Scientist: The target is a bacterial plasmid stabilization protein.

Target sequence: MKIVFKESFVKRLENQLRFIAKDKPKAARKFKKDVLIKIKTIATNPYLYRKSIYFEDESIRDLIFRGYTIVYRITKKQIEVFGFVKYQEKSVD

Starting minibinder: QKKKKIKKMKFNLDLAGEEGAKEGATAEVEIEVDSDGVDEKQYEKIVKKYSKRLLLQLLIKMLYQFDSDTDDGIFFNVLKTMELLLKLIKKKQ

The two are predicted to dock like this:
């Protein structure tokens, strides 16, 4: 199943990577790699991760990774990755 | 004293679904980043030329390009380049 990244996700991920990279550029590169690898697992099993706590919609799922929540929607044709929030934050994207 | 480094990156964008594009058609985009800074005029041309969908595809391909061997200054300036592209994409609406 195809994965599409929404602008909101790309913006938030880029902001976090820049924040980490100021002090720990190697850690930022590793985090980037690990996050993208983890997101790839959604393609093989879209319902693997739990229903989102942010939305009343069973097609929206939360992938929790290293203190972050990656929010995605499962549609008929594709997976839409749209949220990236630090855990305990409520996403409105 | 400090050695200037330049990284040229080439990305093939999948044009499928774009107006007038044949299945399997691609466009090659070259991004040049150095350790000293970001050339805003280059990116304005890129944003003007391509649709939002293709620009988001480009941003994701830029994230996949880096590994542990990428110079720290180059990596940071690629992130700044992505931030600039995101700002320009938002204005395109």
């Amino acid at each position: 199943m195809k994965i599409v990244f929404k602008e909101s996700f790309v913006k938030r991920l880029e902001n976090q990577l820049r924040f980490i990279a100021k002090d720990k550029p190697k850690a930022a590169r590793k985090f980037k790699k690990d996050v993208l690898i983890k997101i790839k697992t959604i393609a093989t099993n879209p319902y693997l991760y739990r229903k989102s706590i942010y939305f009343e919609d069973e097609s929206i799922r939360d992938l929790i990774f290293r203190g972050y929540t990656i929010v995605y929607r499962i549609t008929k044709k594709q997976i839409e990755v749209f949220g990236f929030v630090k855990y305990q934050e409520k996403s409105v994207d | 004293q400090k050695k200037k480094k330049i990284k040229k990156m080439k990305f093939n964008l999948d044009l499928a679904g774009e107006e007038g594009a044949k299945e399997g058609a691609t466009a090659e985009v070259e991004i040049e980043v150095d350790s000293d800074g970001v050339d805003e005029k280059q990116y304005e041309k890129i944003v003007k030329k391509y649709s939002k969908r293709l620009l988001l595809q480009l941003l994701i391909k830029m994230l996949y390009q880096f590994d542990s061997d990428t110079d720290d200054g180059i990596f940071f300036n690629v992130l700044k380049t992505m931030e600039l592209l995101l700002k320009l994409i938002k204005k395109k609406q």

Colleague: All structures and binding effects here are computed predictions, not experimental measurements.

Scientist: What does Leu79→Val/Lys80→Leu do to the binder?

Colleague: It ranks far lower than the start, which remains the parent, the design we build on. In binder helix 3, Leu79 rests against target Leu17 and Arg18, while Lys80 only grazes the target. Shorter valine may not fill that space, but the variant has no reliable pose to check.

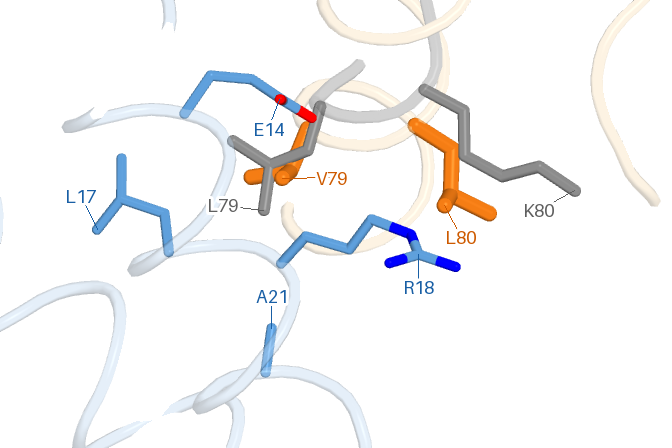
Leu79→Val/Lys80→Leu near target Leu17 and Arg18, with old side chains gray, new ones orange and target residues blue. In every panel, a dashed line is a polar contact in that particular model; some don't hold up in repeat predictions, and the text doesn't count them.

Scientist: And Leu79→Phe alone?

Colleague: Predicted binding is greatly reduced, again without a dependable pose. The ring is hydrophobic but bulkier, so the patch at target Leu17 and Arg18 seems to select for leucine's shape.

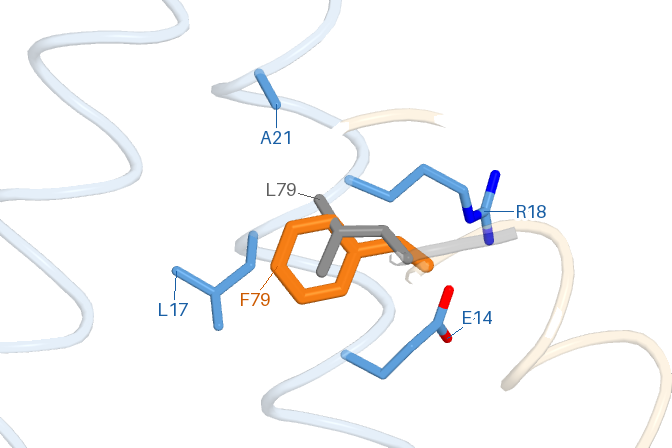
Leu79→Phe beside target Leu17 and Arg18.

Scientist: How about Glu83→Gln/Leu86→Pro?

Colleague: That ranks far lower, with no trustworthy placement. Glutamine would remove a like charge near target Glu14, but Leu86 covered target Val10 and Lys11, and proline tends to break helices. I suspect the proline, though this step cannot separate the swaps.

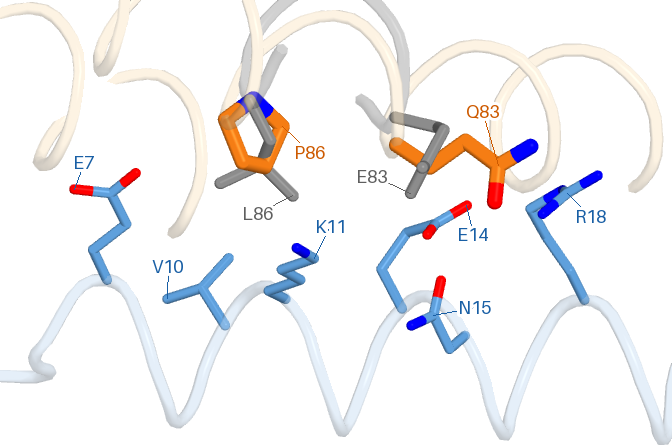
Glu83→Gln/Leu86→Pro laid onto the parent's pose, near target Val10, Lys11 and Glu14.

Scientist: What happens with Thr70→Glu, in the loop before helix 3?

Colleague: Predicted binding improves, and this becomes the parent. Both residues make a backbone hydrogen bond to target Arg29, so that contact doesn't explain the gain. A negative charge near arginine may help. Elsewhere, binder Leu56 picks up target Val10, and binder Leu63 reaches target Leu17.

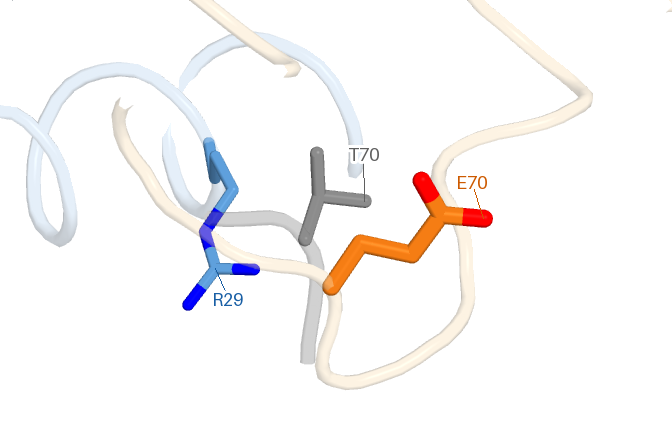
Thr70→Glu beside target Arg29.

Scientist: And Phe76→Val in helix 3?

Colleague: It ranks lower. Phenylalanine only brushes target Arg18 and Ala21, and valine sits just as lightly by Ala21 and Pro25. Binder Leu63 loses target Leu17, so the cost may be indirect.

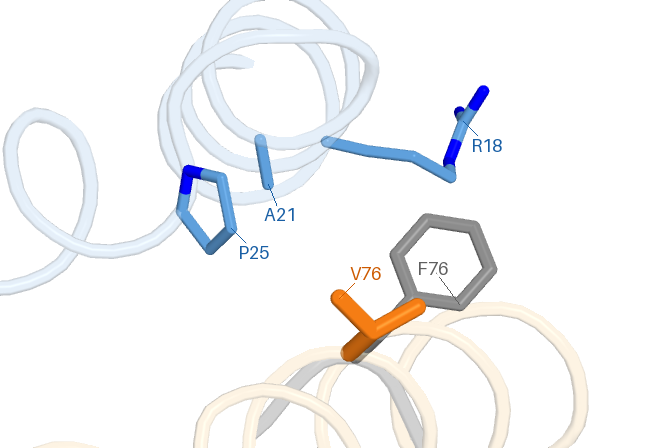
Phe76→Val near target Arg18, Ala21 and Pro25.

Scientist: What about Leu63→Phe/Asp72→Val/Phe76→Ile?

Colleague: Predicted binding falls sharply, and no convincing complex emerges. Leu63, in helix 2, nestles against target Leu13, Leu17 and Lys32, where a ring might crowd. Asp72 forms a salt bridge with target Arg29, which valine cannot make. Any of the swaps could contribute.

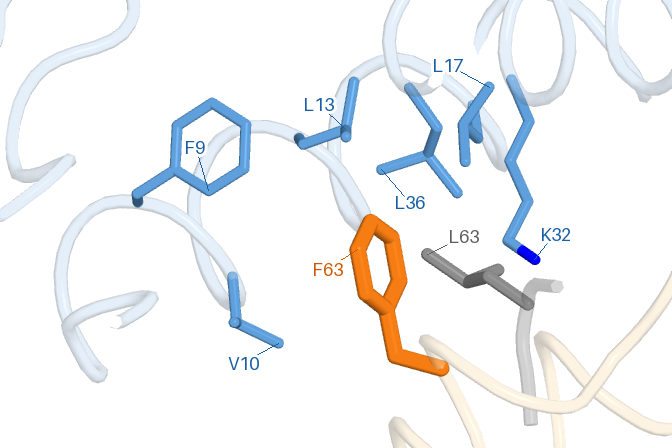
Leu63→Phe among target Leu13, Leu17 and Lys32.

Scientist: How does Arg53→Tyr/Ile60→Val/Ile89→Lys fare?

Colleague: It ranks below the parent. Tyr53 replaces a like charge near target Lys2 with a hydrogen bond and meets target Val4. However, shortening Ile60 keeps target Phe5 while losing Val10, and position 89 gives up a faint contact with target Glu7. Lost packing may outweigh the new bond.

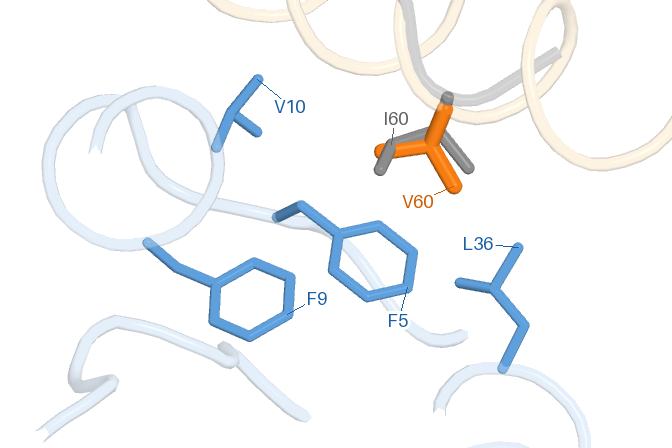
Ile60→Val near target Phe5 and Val10.

Scientist: And Leu63→His/Asp67→Glu/Glu83→Lys?

Colleague: This ranks far lower, with no reliable pose. Histidine brings polarity to a largely hydrophobic patch, the longer residue 67 may disturb a salt bridge to target Lys32, and Lys83 reverses the charge paired with target Arg18. Each is a plausible cause.

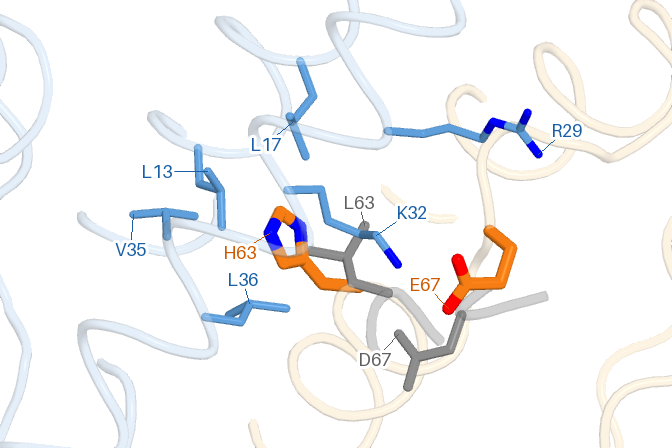
Leu63→His/Asp67→Glu laid onto the parent's pose, near target Leu13, Leu17 and Lys32.

Scientist: What does Leu86→Met do by itself?

Colleague: It greatly reduces predicted binding. Methionine keeps leucine's contacts with target Lys11 and Glu14 and adds Val10. But in helix 2, Leu56 and Leu59 lose that same valine, and Lys52 loses its salt bridge to target Glu7. The longer side chain may shift how the helices sit in this parent.

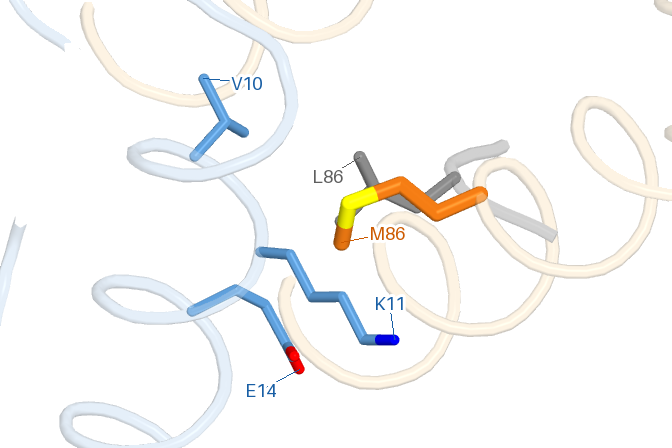
Leu86→Met beside target Val10, Lys11 and Glu14.

Scientist: How about Leu63→His/Phe75→Tyr/Lys90→His?

Colleague: It ranks far lower and cannot be placed with confidence. Histidine again replaces hydrophobic Leu63, and tyrosine adds a hydroxyl where Phe75 lies against target Ala28, Arg29 and Lys32. Lys90 hardly reaches the target, so burying polar groups at 63 or 75 seems the likelier cost.

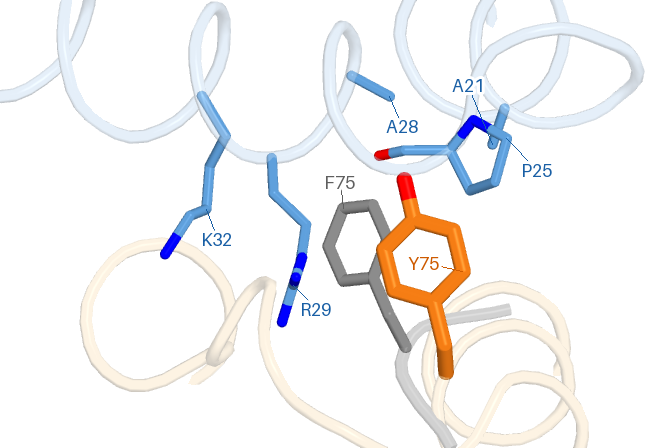
Phe75→Tyr laid onto the parent's pose, near target Ala28, Arg29 and Lys32.

Scientist: And Leu56→Lys/Glu83→Asp/Leu86→Met?

Colleague: Predicted binding is reduced. Leu56 covered target Lys6, Glu7 and Val10, whereas lysine engages only Glu7, adding a salt bridge. Asp83 still pairs with target Arg18, and Met86 keeps target Lys11 and Glu14. Binder Leu59 and Ile60 both lose target Val10, which may explain the drop.

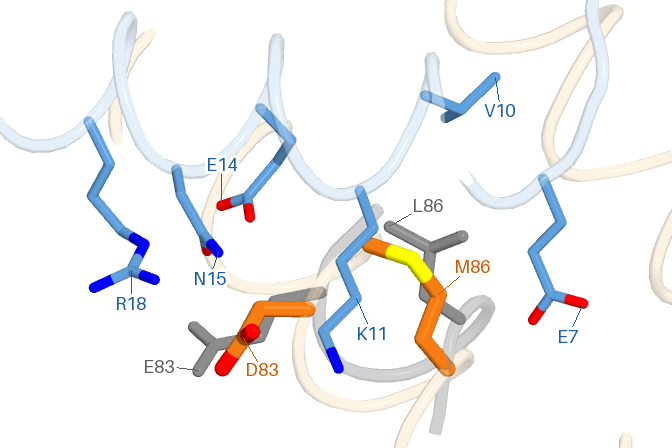
Glu83→Asp/Leu86→Met near target Lys11, Glu14 and Arg18.

Scientist: What comes of Met62→Pro/Glu83→Ser?

Colleague: A far lower rank. Position 62 has no lasting target contact either way, but proline could distort helix 2. Serine gives up the salt bridge to target Arg18, and binder Leu56 and Ile60 slip off target Val10.

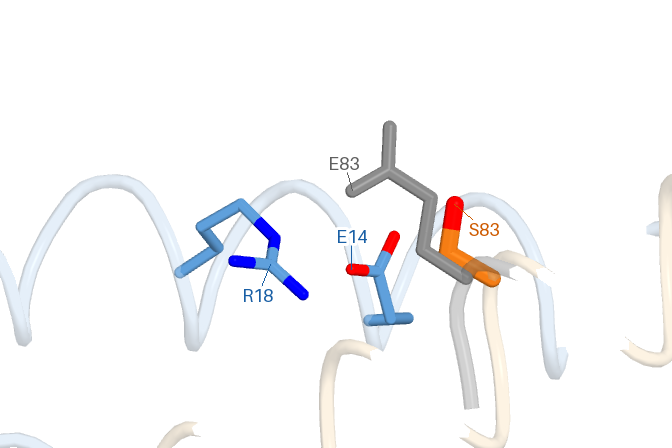
Glu83→Ser beside target Glu14 and Arg18.

Scientist: What about Leu56→Lys alone?

Colleague: Predicted binding is much reduced, leaving no dependable pose. In this parent, a possible pairing with target Glu7 apparently doesn't make up for leucine's broader packing.

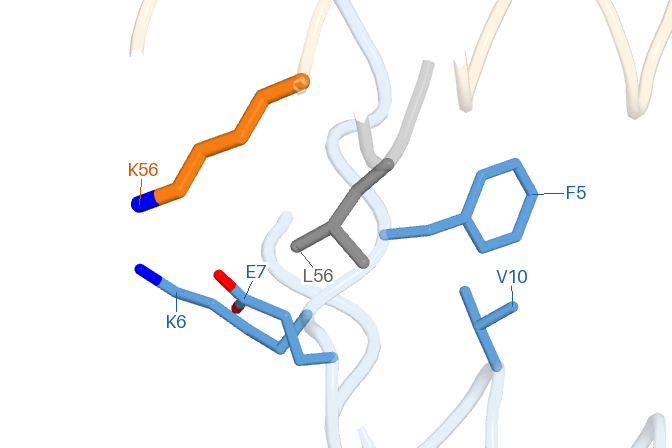
Leu56→Lys near target Lys6, Glu7 and Val10.

Scientist: And Glu83→Tyr?

Colleague: It ranks far lower. Tyrosine still leans on target Arg18 and removes the like charge near target Glu14, but the salt bridge goes, and helix 2 loses contacts with target Glu7 and Val10. The acid appears to be worth its repulsion.

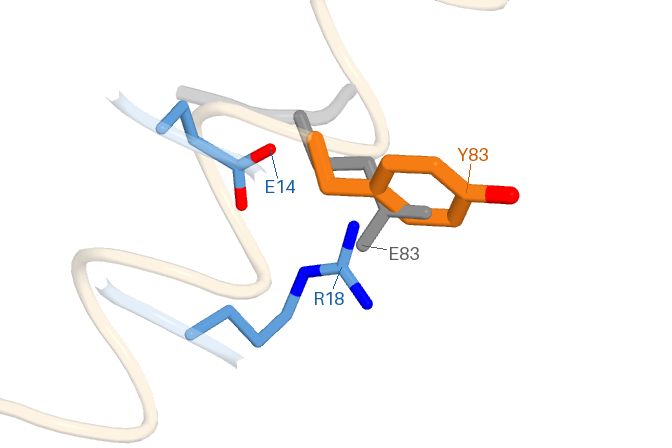
Glu83→Tyr beside target Glu14 and Arg18.

Scientist: How does Leu56→Lys/Asp69→Asn do?

Colleague: It falls far below the parent, with no credible pose. Asp69, in the loop, only skims target Arg29, and neutralizing it doesn't rescue the lysine swap.

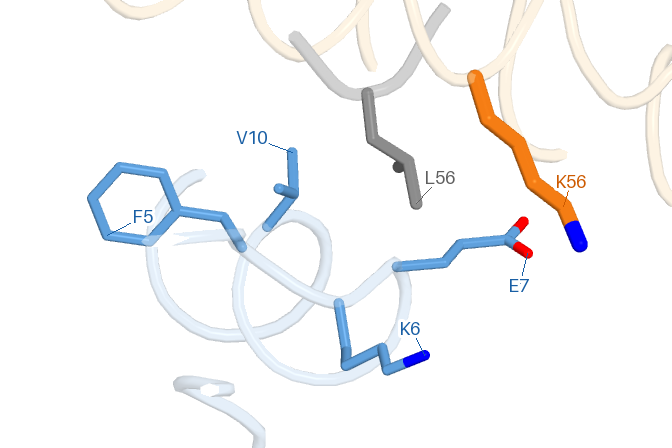
Leu56→Lys near target Phe5, Glu7 and Val10.

Scientist: And Asp72→Val on its own?

Colleague: Predicted binding drops steeply, and the placement is uncertain. Asp72 sits against target Pro25 and pairs with target Arg29. Valine could offer packing but no charge, suggesting that the salt bridge matters.

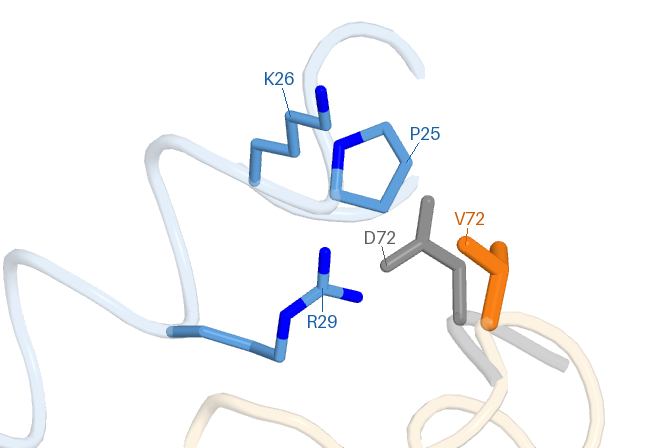
Asp72→Val beside target Pro25 and Arg29.

Scientist: What about Leu56→Lys/Tyr64→Ile/Leu86→Met?

Colleague: It ranks higher and becomes the parent. Lys56 forms a salt bridge with target Glu7, while binder Lys52 loses its own. Tyr64 touched target Leu36 and Lys40; isoleucine keeps Leu36 and reaches Phe5, a hydrophobic pair that should suit it. Met86 retains target Lys11 and Glu14, Ile60 adds target Lys6 and Glu7, and Leu63 trades target Leu17 for Val10.

Lys56 and Met86 each ranked far lower alone, so context matters. Ile64 may reseat helix 2 to accommodate them, but no step isolates it.

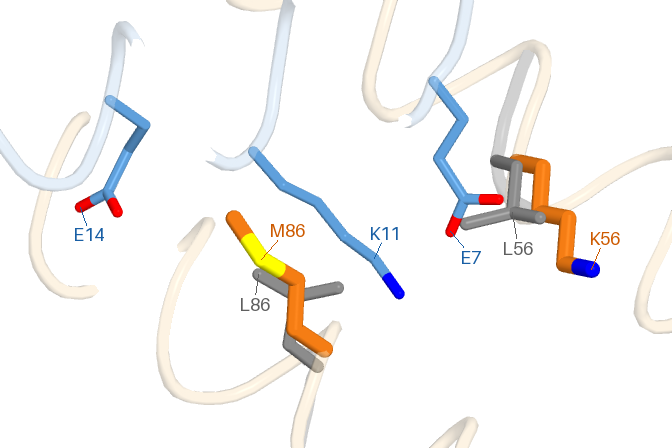
Leu56→Lys/Leu86→Met near target Glu7, Lys11 and Glu14, with the old binder laid onto the new pose.

Scientist: And Asp34→Ser/Phe66→Met?

Colleague: Predicted binding is improved, and both swaps are kept. In the loop, Met66 preserves the backbone hydrogen bond to target Lys32 and adds packing against it, perhaps because a flexible side chain fits along lysine's carbons. Binder Leu63 gains target Glu14, though Asp69 loses a salt bridge to target Lys33. Position 34, in strand 2, makes no stable target contact, but its contribution can't be excluded.

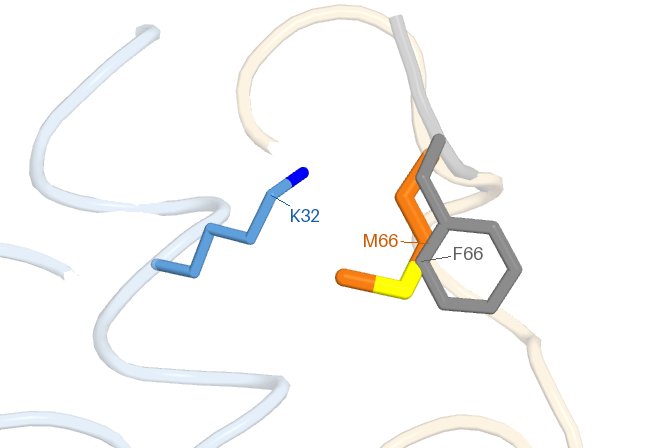
Phe66→Met beside target Lys32.

Scientist: Which design ranks highest overall?

Colleague: That one, carrying Asp34→Ser/Leu56→Lys/Tyr64→Ile/Phe66→Met/Thr70→Glu/Leu86→Met. It ranks far higher than the start, with a confidently predicted interface.

Final sequence: QKKKKIKKMKFNLDLAGEEGAKEGATAEVEIEVSSDGVDEKQYEKIVKKYSKRLLKQLLIKMLIQMDSDEDDGIFFNVLKTMELLMKLIKKKQ

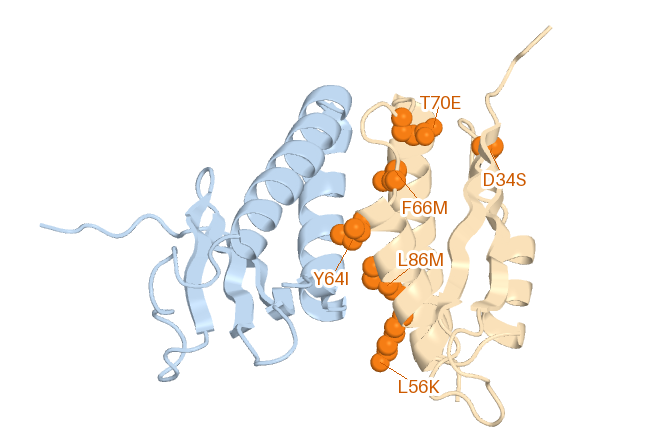
The whole final complex, with the target pale blue, the binder pale orange and side chains that differ from the start as orange spheres.

Scientist: So what does this target want from a binder?

Colleague: The predictions favor closely fitted hydrophobic side chains along two binder helices. Ile60, Leu63 and Ile64 cover target Phe5, Val10, Leu13 and Leu36. Leu79 fits against target Leu17 and Arg18, while Phe75 and Phe76 lie over the target stretch from Ala21 to Arg29.

They also favor acids facing the target's arginines: Asp72 and Glu70 at Arg29, and Glu83 at Arg18. Binder Lys56, at target Glu7, and Met86, at target Lys11 and Glu14, are supported only as a set with Ile64. Likewise, Met66 at target Lys32 is supported only alongside Ser34.

They disfavor removing the acids at 72 or 83, resizing Leu79 and shrinking Phe76. On less direct evidence, it is also best to avoid prolines in the helices and added polarity at 63 or 75.